The target was a bacterial DUF3124 domain-containing protein, or possibly one domain of it, with this sequence: MKIPRWFRPVVAGVVLAAPLAAGAEAPAMVRGQLLYVPVYSEVPYGDKGVDLNLTATLSLRNTDRGHAIRLKRIDYYSATGSLVRAYLRQGETLRPMASTEAIVKESDRSGGISASFLVEWESDKPVSAPVVEALMVSSSYNQGLAFNSPARVLEERR

The starting design was a 66-residue minibinder with three helices: ESLVEMFMDIMARAPGLGPEKQRRYDRLEMAFIFAYSQAEANGASEAEQRRMVRAHFERLGELIDQ

Here is the predicted structure of the unmutated complex.
């Protein structure tokens, strides 16, 4: 007795599980943010108490194609919570698609290990949020180290 | 508790950690930098990112209180 070995291909109703496209939302348009950017001006290396000094470069990029934003604060805090440097003396305009940076030099140890930037910006119009991140780099002692820290939103105005 | 209030609280309380707690604090910050960057690269939602920041500040606060 032979059992037929074919049966109709079920049209796989491939469930197009419509992916819940939950992760593909349009960027929110906002009027300002207060941002936290943790950075390292030095990092422990090995077990012998040697620290690698880092250059930390904070970059701020206005990704709105039509509107300027106003940078209100770029403040650098040490690991002990002290305000080390205010990079802006007064508000600064960042034109559409323009960028600016704040640099903590490799020789600058005032921030310690767990330093931070506090960044504030605003706009009179809803805009795409600027891209704000820090890049840490060292080439000391034949050790290539590079990593980034994106900004984290503490407060947002719509 | 807003995230701004939590951040300012951590900044006010970080001074005076002993060397061992400071090392642990620094390791938590480094680990968070990498975890957050990876989550962002993997398409984490704004809500998930905010939960990560809150959890991080809670962890730092717990460390300080030990």

It had no reliable placement on the target, so none of its residues could be assigned a partner. All structures and outcomes here were computed from predicted interfaces, not measured. Each trial was built on the current lead, initially this design.

Trial 1 made F32L, shrinking an aromatic side chain in helix 2. On this prediction, binding would be weaker. The variant had no reliable placement either, so contacts offered no explanation.

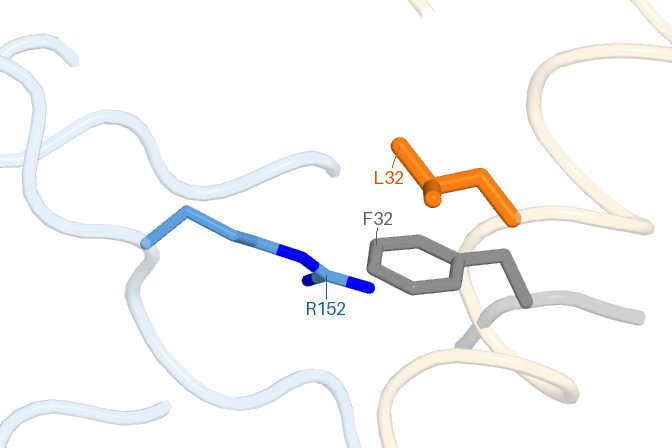
F32L near target Arg152, with the old side chain gray, the new one orange and target residues blue. Each close-up shows one of several predicted models, with close polar atoms joined by dashes; the text counts only contacts that most of the models share.

Trial 2 made the same exchange in helix 1, F7L. This variant was expected to bind more weakly than the current lead, and its position remained uncertain.

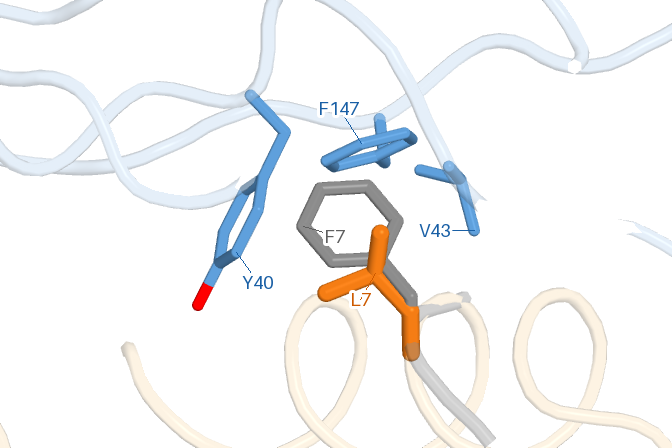
F7L near target Tyr40, Val43 and Phe147, with the old binder overlaid on the new pose.

Trial 3, R27F, replaced a positive charge in helix 2 with an aromatic ring. The predicted change in binding was a decrease, again without a dependable pose.

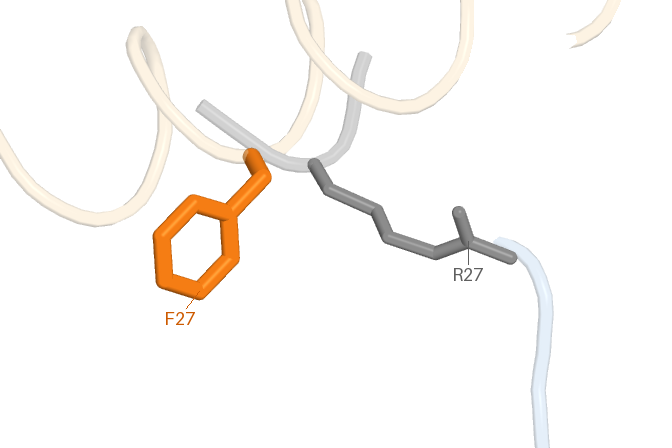
R27F, with no target residue close enough to draw.

Trial 4, E40W, exchanged an acid in helix 2 for a bulky indole. The prediction was weaker binding, and the added hydrophobic surface did not settle the binder.

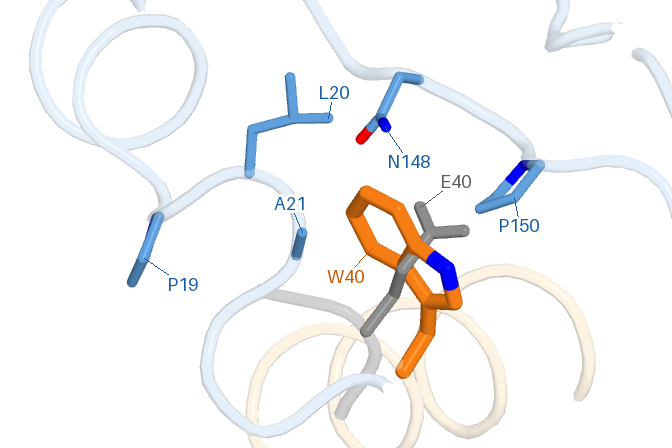
E40W near target Pro19, Leu20, Ala21, Asn148 and Pro150.

Trial 5, Y25D/E46S, put an acid in helix 2 and removed one from helix 3. The variant was expected to bind less well. With no trustworthy pose, neither mutation could be singled out.

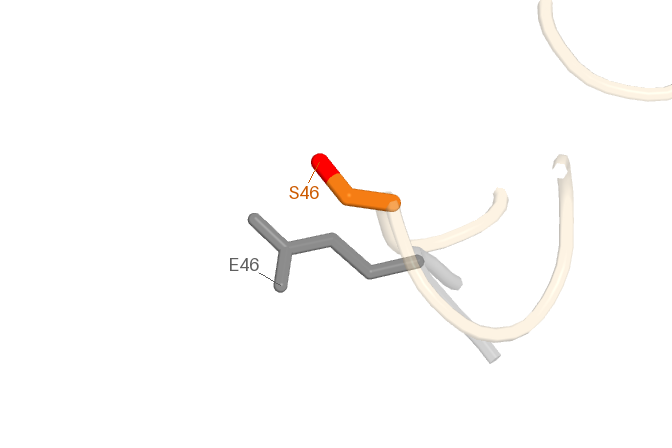
E46S, with the old binder overlaid on the new pose and no target residue close enough to draw.

Trial 6, F57N, put a small amide in place of a ring in helix 3. Predicted binding decreased, and placement stayed unresolved. The starting design remained the current lead.

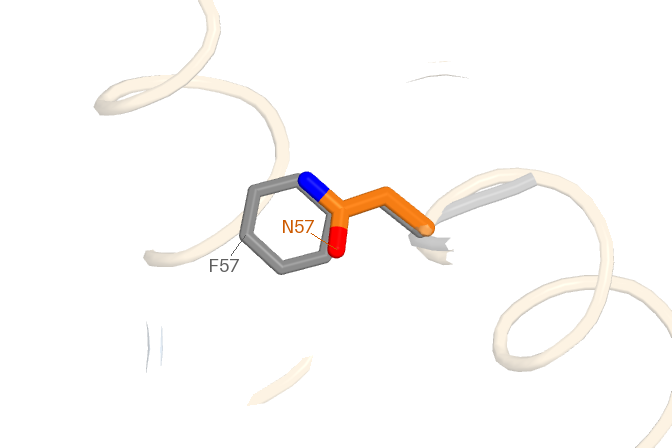
F57N, with the old binder overlaid on the new pose and no target residue close enough to draw.

Trial 7, V4A/P15G, trimmed a valine in helix 1 and replaced a loop proline, neither with a known partner. On this prediction, the pair would strengthen binding, and both were carried forward. The binder now had a defined position: Ala4 rested against target Glu155, and Gly15 formed a backbone-to-backbone hydrogen bond with target Thr80. Alanine suits a helix better than valine, while glycine has the flexibility and backbone NH that proline lacks. Either could have helped.

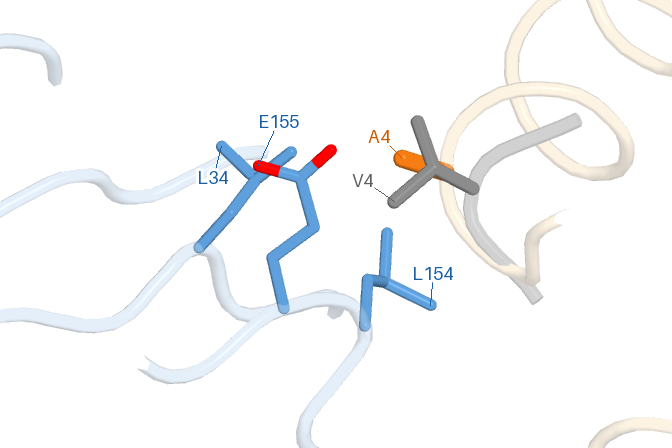
V4A near target Leu34, Leu154 and Glu155.

Trial 8, S45N, altered a loop serine with no consistent partner. The variant was expected to bind on par with the current lead and was not kept. Asn45 only grazed target Glu25, and binder Arg50 gained a hydrogen bond to the backbone of target Val153. These additions apparently mattered little.

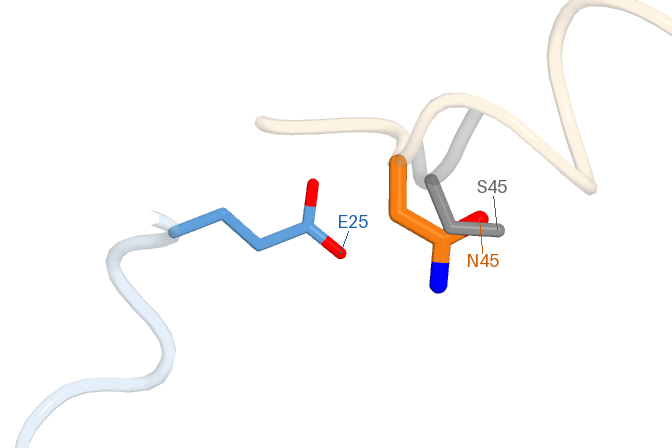
S45N near target Glu25.

Trial 9 made A4V/Y36L. Ala4 had touched target Glu155, and the binder's Tyr36, in helix 2, had lain against target Pro150 and Arg152. Predicted binding decreased, and the pair was dropped. The binder no longer had a reliable position. Restoring valine may have crowded helix 1, or leucine may have covered the proline and arginine less well than a flat ring.

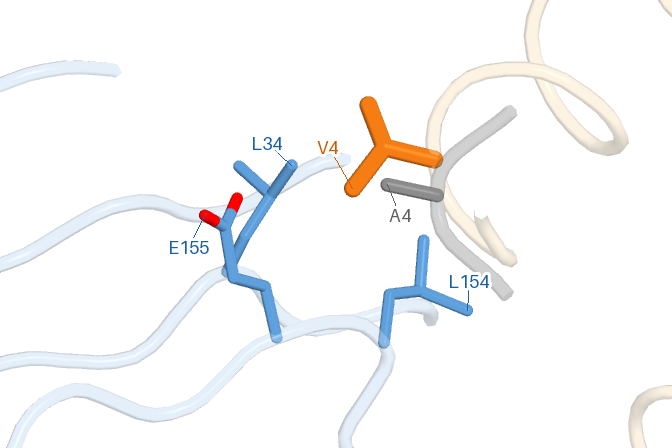
A4V near target Leu34, Leu154 and Glu155.

Trial 10 made E29H in helix 2, where glutamate had hydrogen-bonded to target Tyr36 and touched Ser114. On this prediction, binding would be far stronger, and the variant became the current lead. His29 packed against target Pro38, Tyr40 and Ser114 and hydrogen-bonded to the backbones of Val39 and Ala115. Binder Phe7, Phe32 and Ile33 also gained contacts with target Tyr77, Pro38 and Val39, respectively. Histidine probably fitted because its ring can pack among nonpolar groups while its nitrogens satisfy exposed backbone.

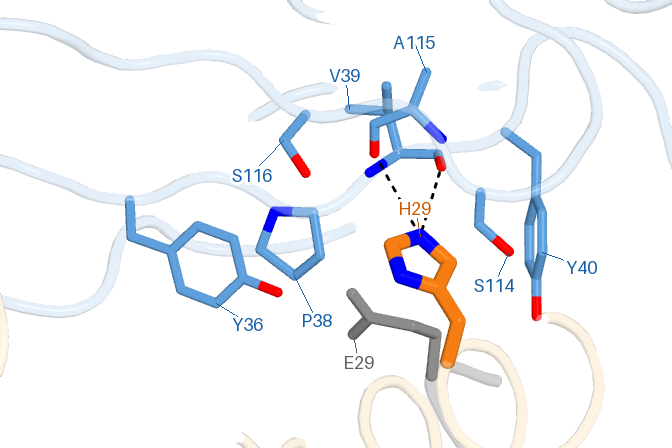
E29H near target Tyr36, Pro38, Val39, Tyr40, Ser114 and Ala115.

Trial 11 changed the next residue, M30L. Methionine had packed against target Tyr40 and Pro44, with its backbone hydrogen-bonded to Tyr40. The variant was expected to bind more strongly and was adopted. Leu30 contacted target Tyr40 and Phe147. Binder Asp26 now packed on Tyr40 and supplied the backbone hydrogen bond to it, while binder Ile33 traded Tyr40 for Phe147. A branched, less flexible hydrophobe seemed to suit these aromatic rings.

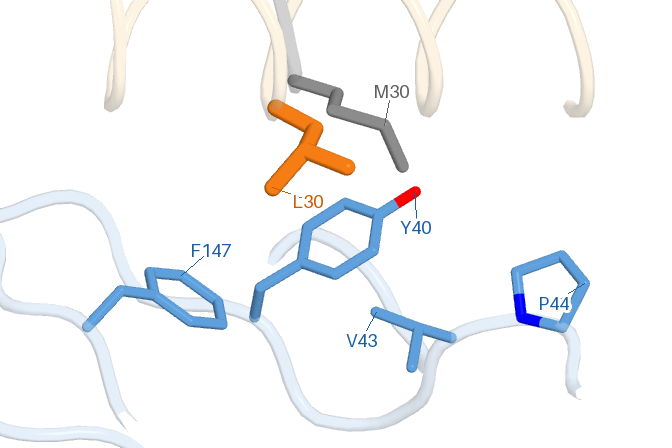
M30L near target Tyr40, Val43, Pro44 and Phe147.

Trial 12, L3V, shortened a helix 1 residue that had leaned on target Leu154. The predicted change was a large decrease in binding, so leucine stayed. The pose became unreliable. Valine may have been too short to hold this hydrophobic contact, and it is also less comfortable in a helix.

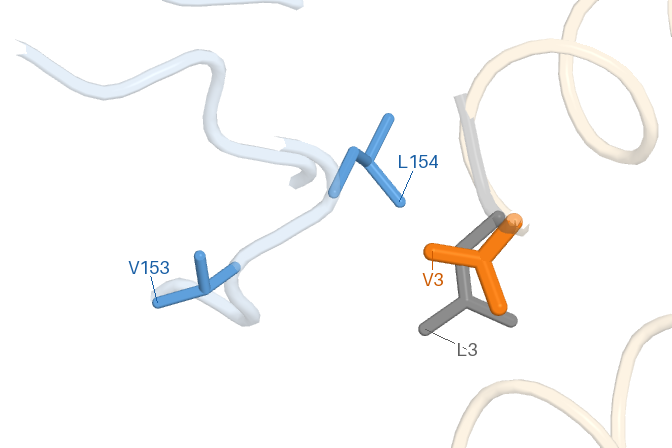
L3V near target Val153 and Leu154.

Trial 13, L30Q, put an amide where leucine had met target Tyr40 and Phe147. On this prediction, binding would be much weaker, and the mutation was discarded. Gln30 packed on Tyr40 and hydrogen-bonded to it through its backbone, but missed Phe147. Binder Asp26 lost its hold on Tyr40, while binder Ile33 returned to that ring and Arg50 bonded to the target Val153 backbone. Like methionine, glutamine was a flexible chain that left Phe147 untouched, which suggested that leucine's shape mattered as well as its hydrophobicity.

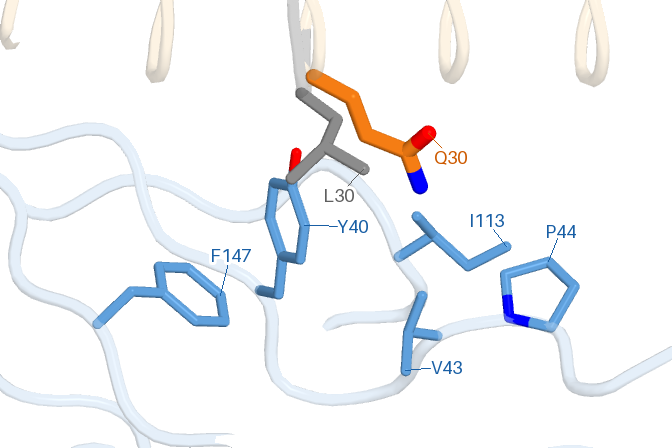
L30Q near target Tyr40, Pro44, Ile113 and Phe147.

Trial 14, F32Y, added a hydroxyl to a residue that had packed against target Arg152 and hydrogen-bonded to it through the backbone. The variant was expected to bind far more weakly and was set aside. Tyr32 touched target Pro38 and Arg152, with a side-chain hydrogen bond to the arginine. Binder His56 gained contact with target Tyr36, and binder Asp26 stopped packing on Tyr40. These contacts did not explain so large a loss, though burying a hydroxyl may have been costly.

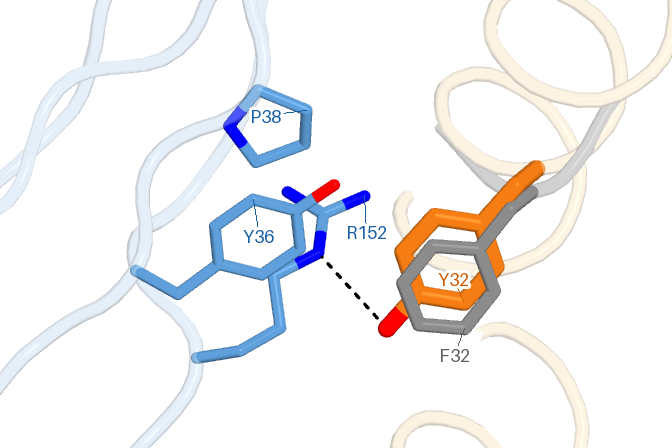
F32Y near target Tyr36, Pro38 and Arg152.

Trial 15, F7W, enlarged a helix 1 ring that had sat among target Tyr36, Tyr77, Ser116, Leu118 and Leu154. Predicted binding fell sharply, and phenylalanine was retained. The variant could not be placed with confidence, perhaps because the indole overfilled the site. Leucine had also fared worse here, though in a design with no settled pose.

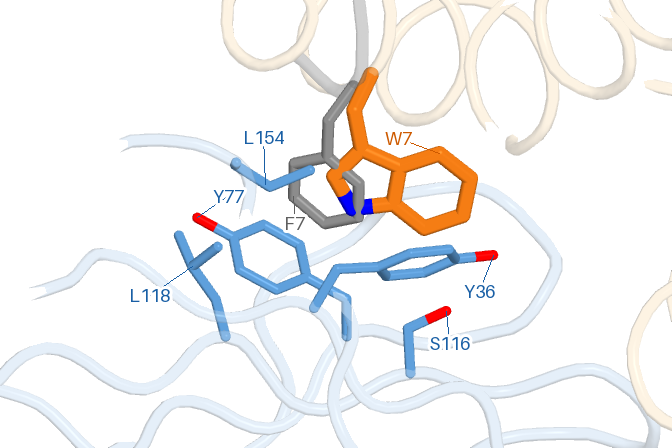
F7W near target Tyr36, Tyr77, Ser116, Leu118 and Leu154, with the variant overlaid on the earlier design's pose.

Trial 16 made V53T in helix 3, where valine had touched target Arg152. On this prediction, binding would be stronger, and the variant became the current lead. Thr53 made the same contact, so the gain had no visible cause. A similarly shaped but more polar side chain may simply have been a better neighbor for the charged arginine.

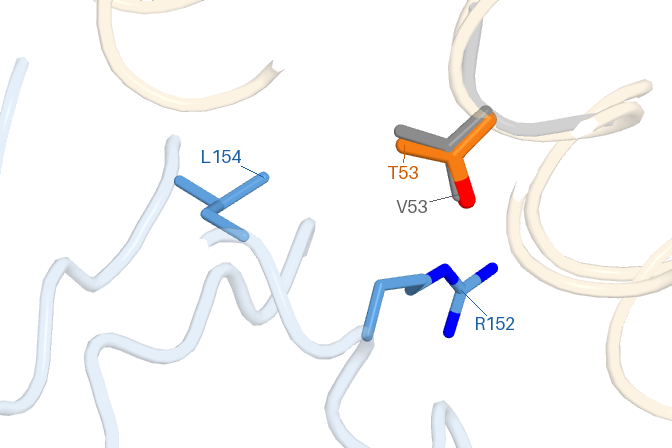
V53T near target Arg152 and Leu154.

Trial 17, Y25Q, replaced a helix 2 ring that had rested on target Ser114. The variant was expected to show much weaker binding and was not kept. Gln25 left Ser114 and hydrogen-bonded to the backbone of target Ala79. That bond presumably could not replace the ring's packing.

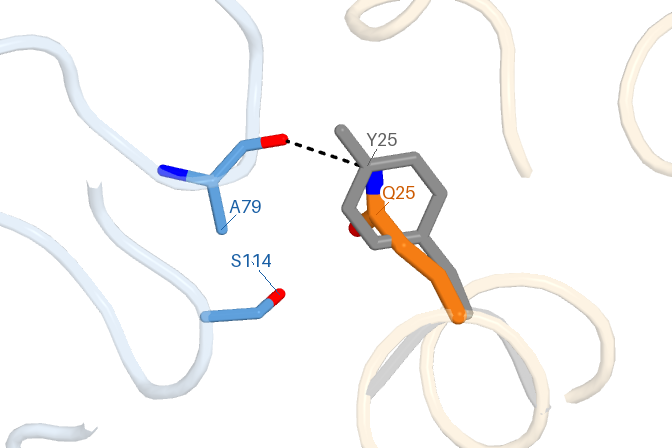
Y25Q near target Ala79 and Ser114, with the old binder overlaid on the new pose.

Trial 18, A14Q, lengthened a helix 1 residue that had touched target Thr80. The predicted change was a large decrease in binding, so alanine stayed. Gln14 packed against target Ala79, Thr80 and Gly81 and bonded to the Ala79 backbone. Elsewhere, binder Asp26 stopped packing on target Tyr40, and binder Ser37 lost its hydrogen bond to target Asn148. The longer side chain may have shifted the binder, gaining local contacts at the expense of helix 2.

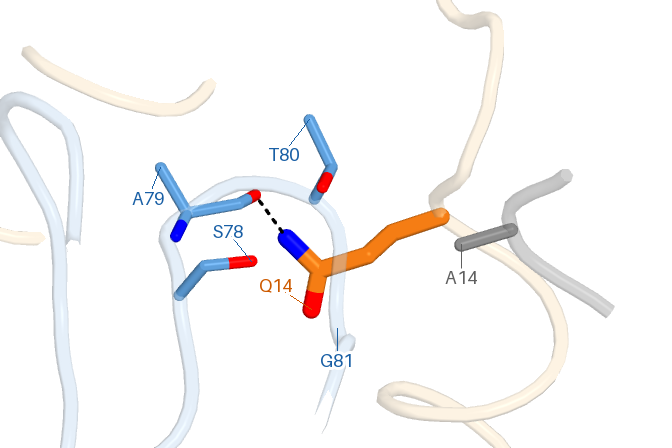
A14Q near target Ser78, Ala79, Thr80 and Gly81.

The best design overall came from trial 16 and carried V4A/P15G/E29H/M30L/V53T: ESLAEMFMDIMARAGGLGPEKQRRYDRLHLAFIFAYSQAEANGASEAEQRRMTRAHFERLGELIDQ

It had a confidently modeled interface and was predicted to bind far more strongly than the starting design.

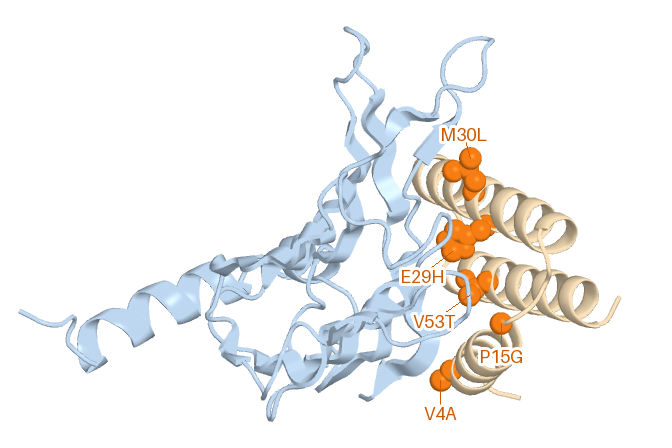
The final complex, with the target pale blue, the binder pale orange and side chains that differ from the start as orange spheres.

For this target, the predictions favored closely fitted hydrophobic side chains over its strands. Binder Leu3, Phe7 and Phe57 covered target Leu154, with Phe7 also reaching Tyr36 and Leu118. Binder Leu30, Ile33 and Phe34 gathered around target Phe147. Binder Phe32, Tyr36 and Thr53 met target Arg152, with the binder's Tyr36 also lying on Pro150.

At the target's loops, the predictions favored histidine at binder position 29, combining ring packing with hydrogen bonds to the Val39 and Ala115 backbones. They also favored a ring at 25 against target Ser114 and a small residue at 14 beside target Thr80. Ala4 and Gly15 were supported as a pair.

The changes to avoid, on these predictions, were shortening binder Leu3, resizing Phe7, replacing Phe32 with leucine or tyrosine, and placing glutamine at 14, 25 or 30. A new hydrogen bond was no sign of improvement by itself, particularly when packing against target Tyr40 or Phe147 was lost.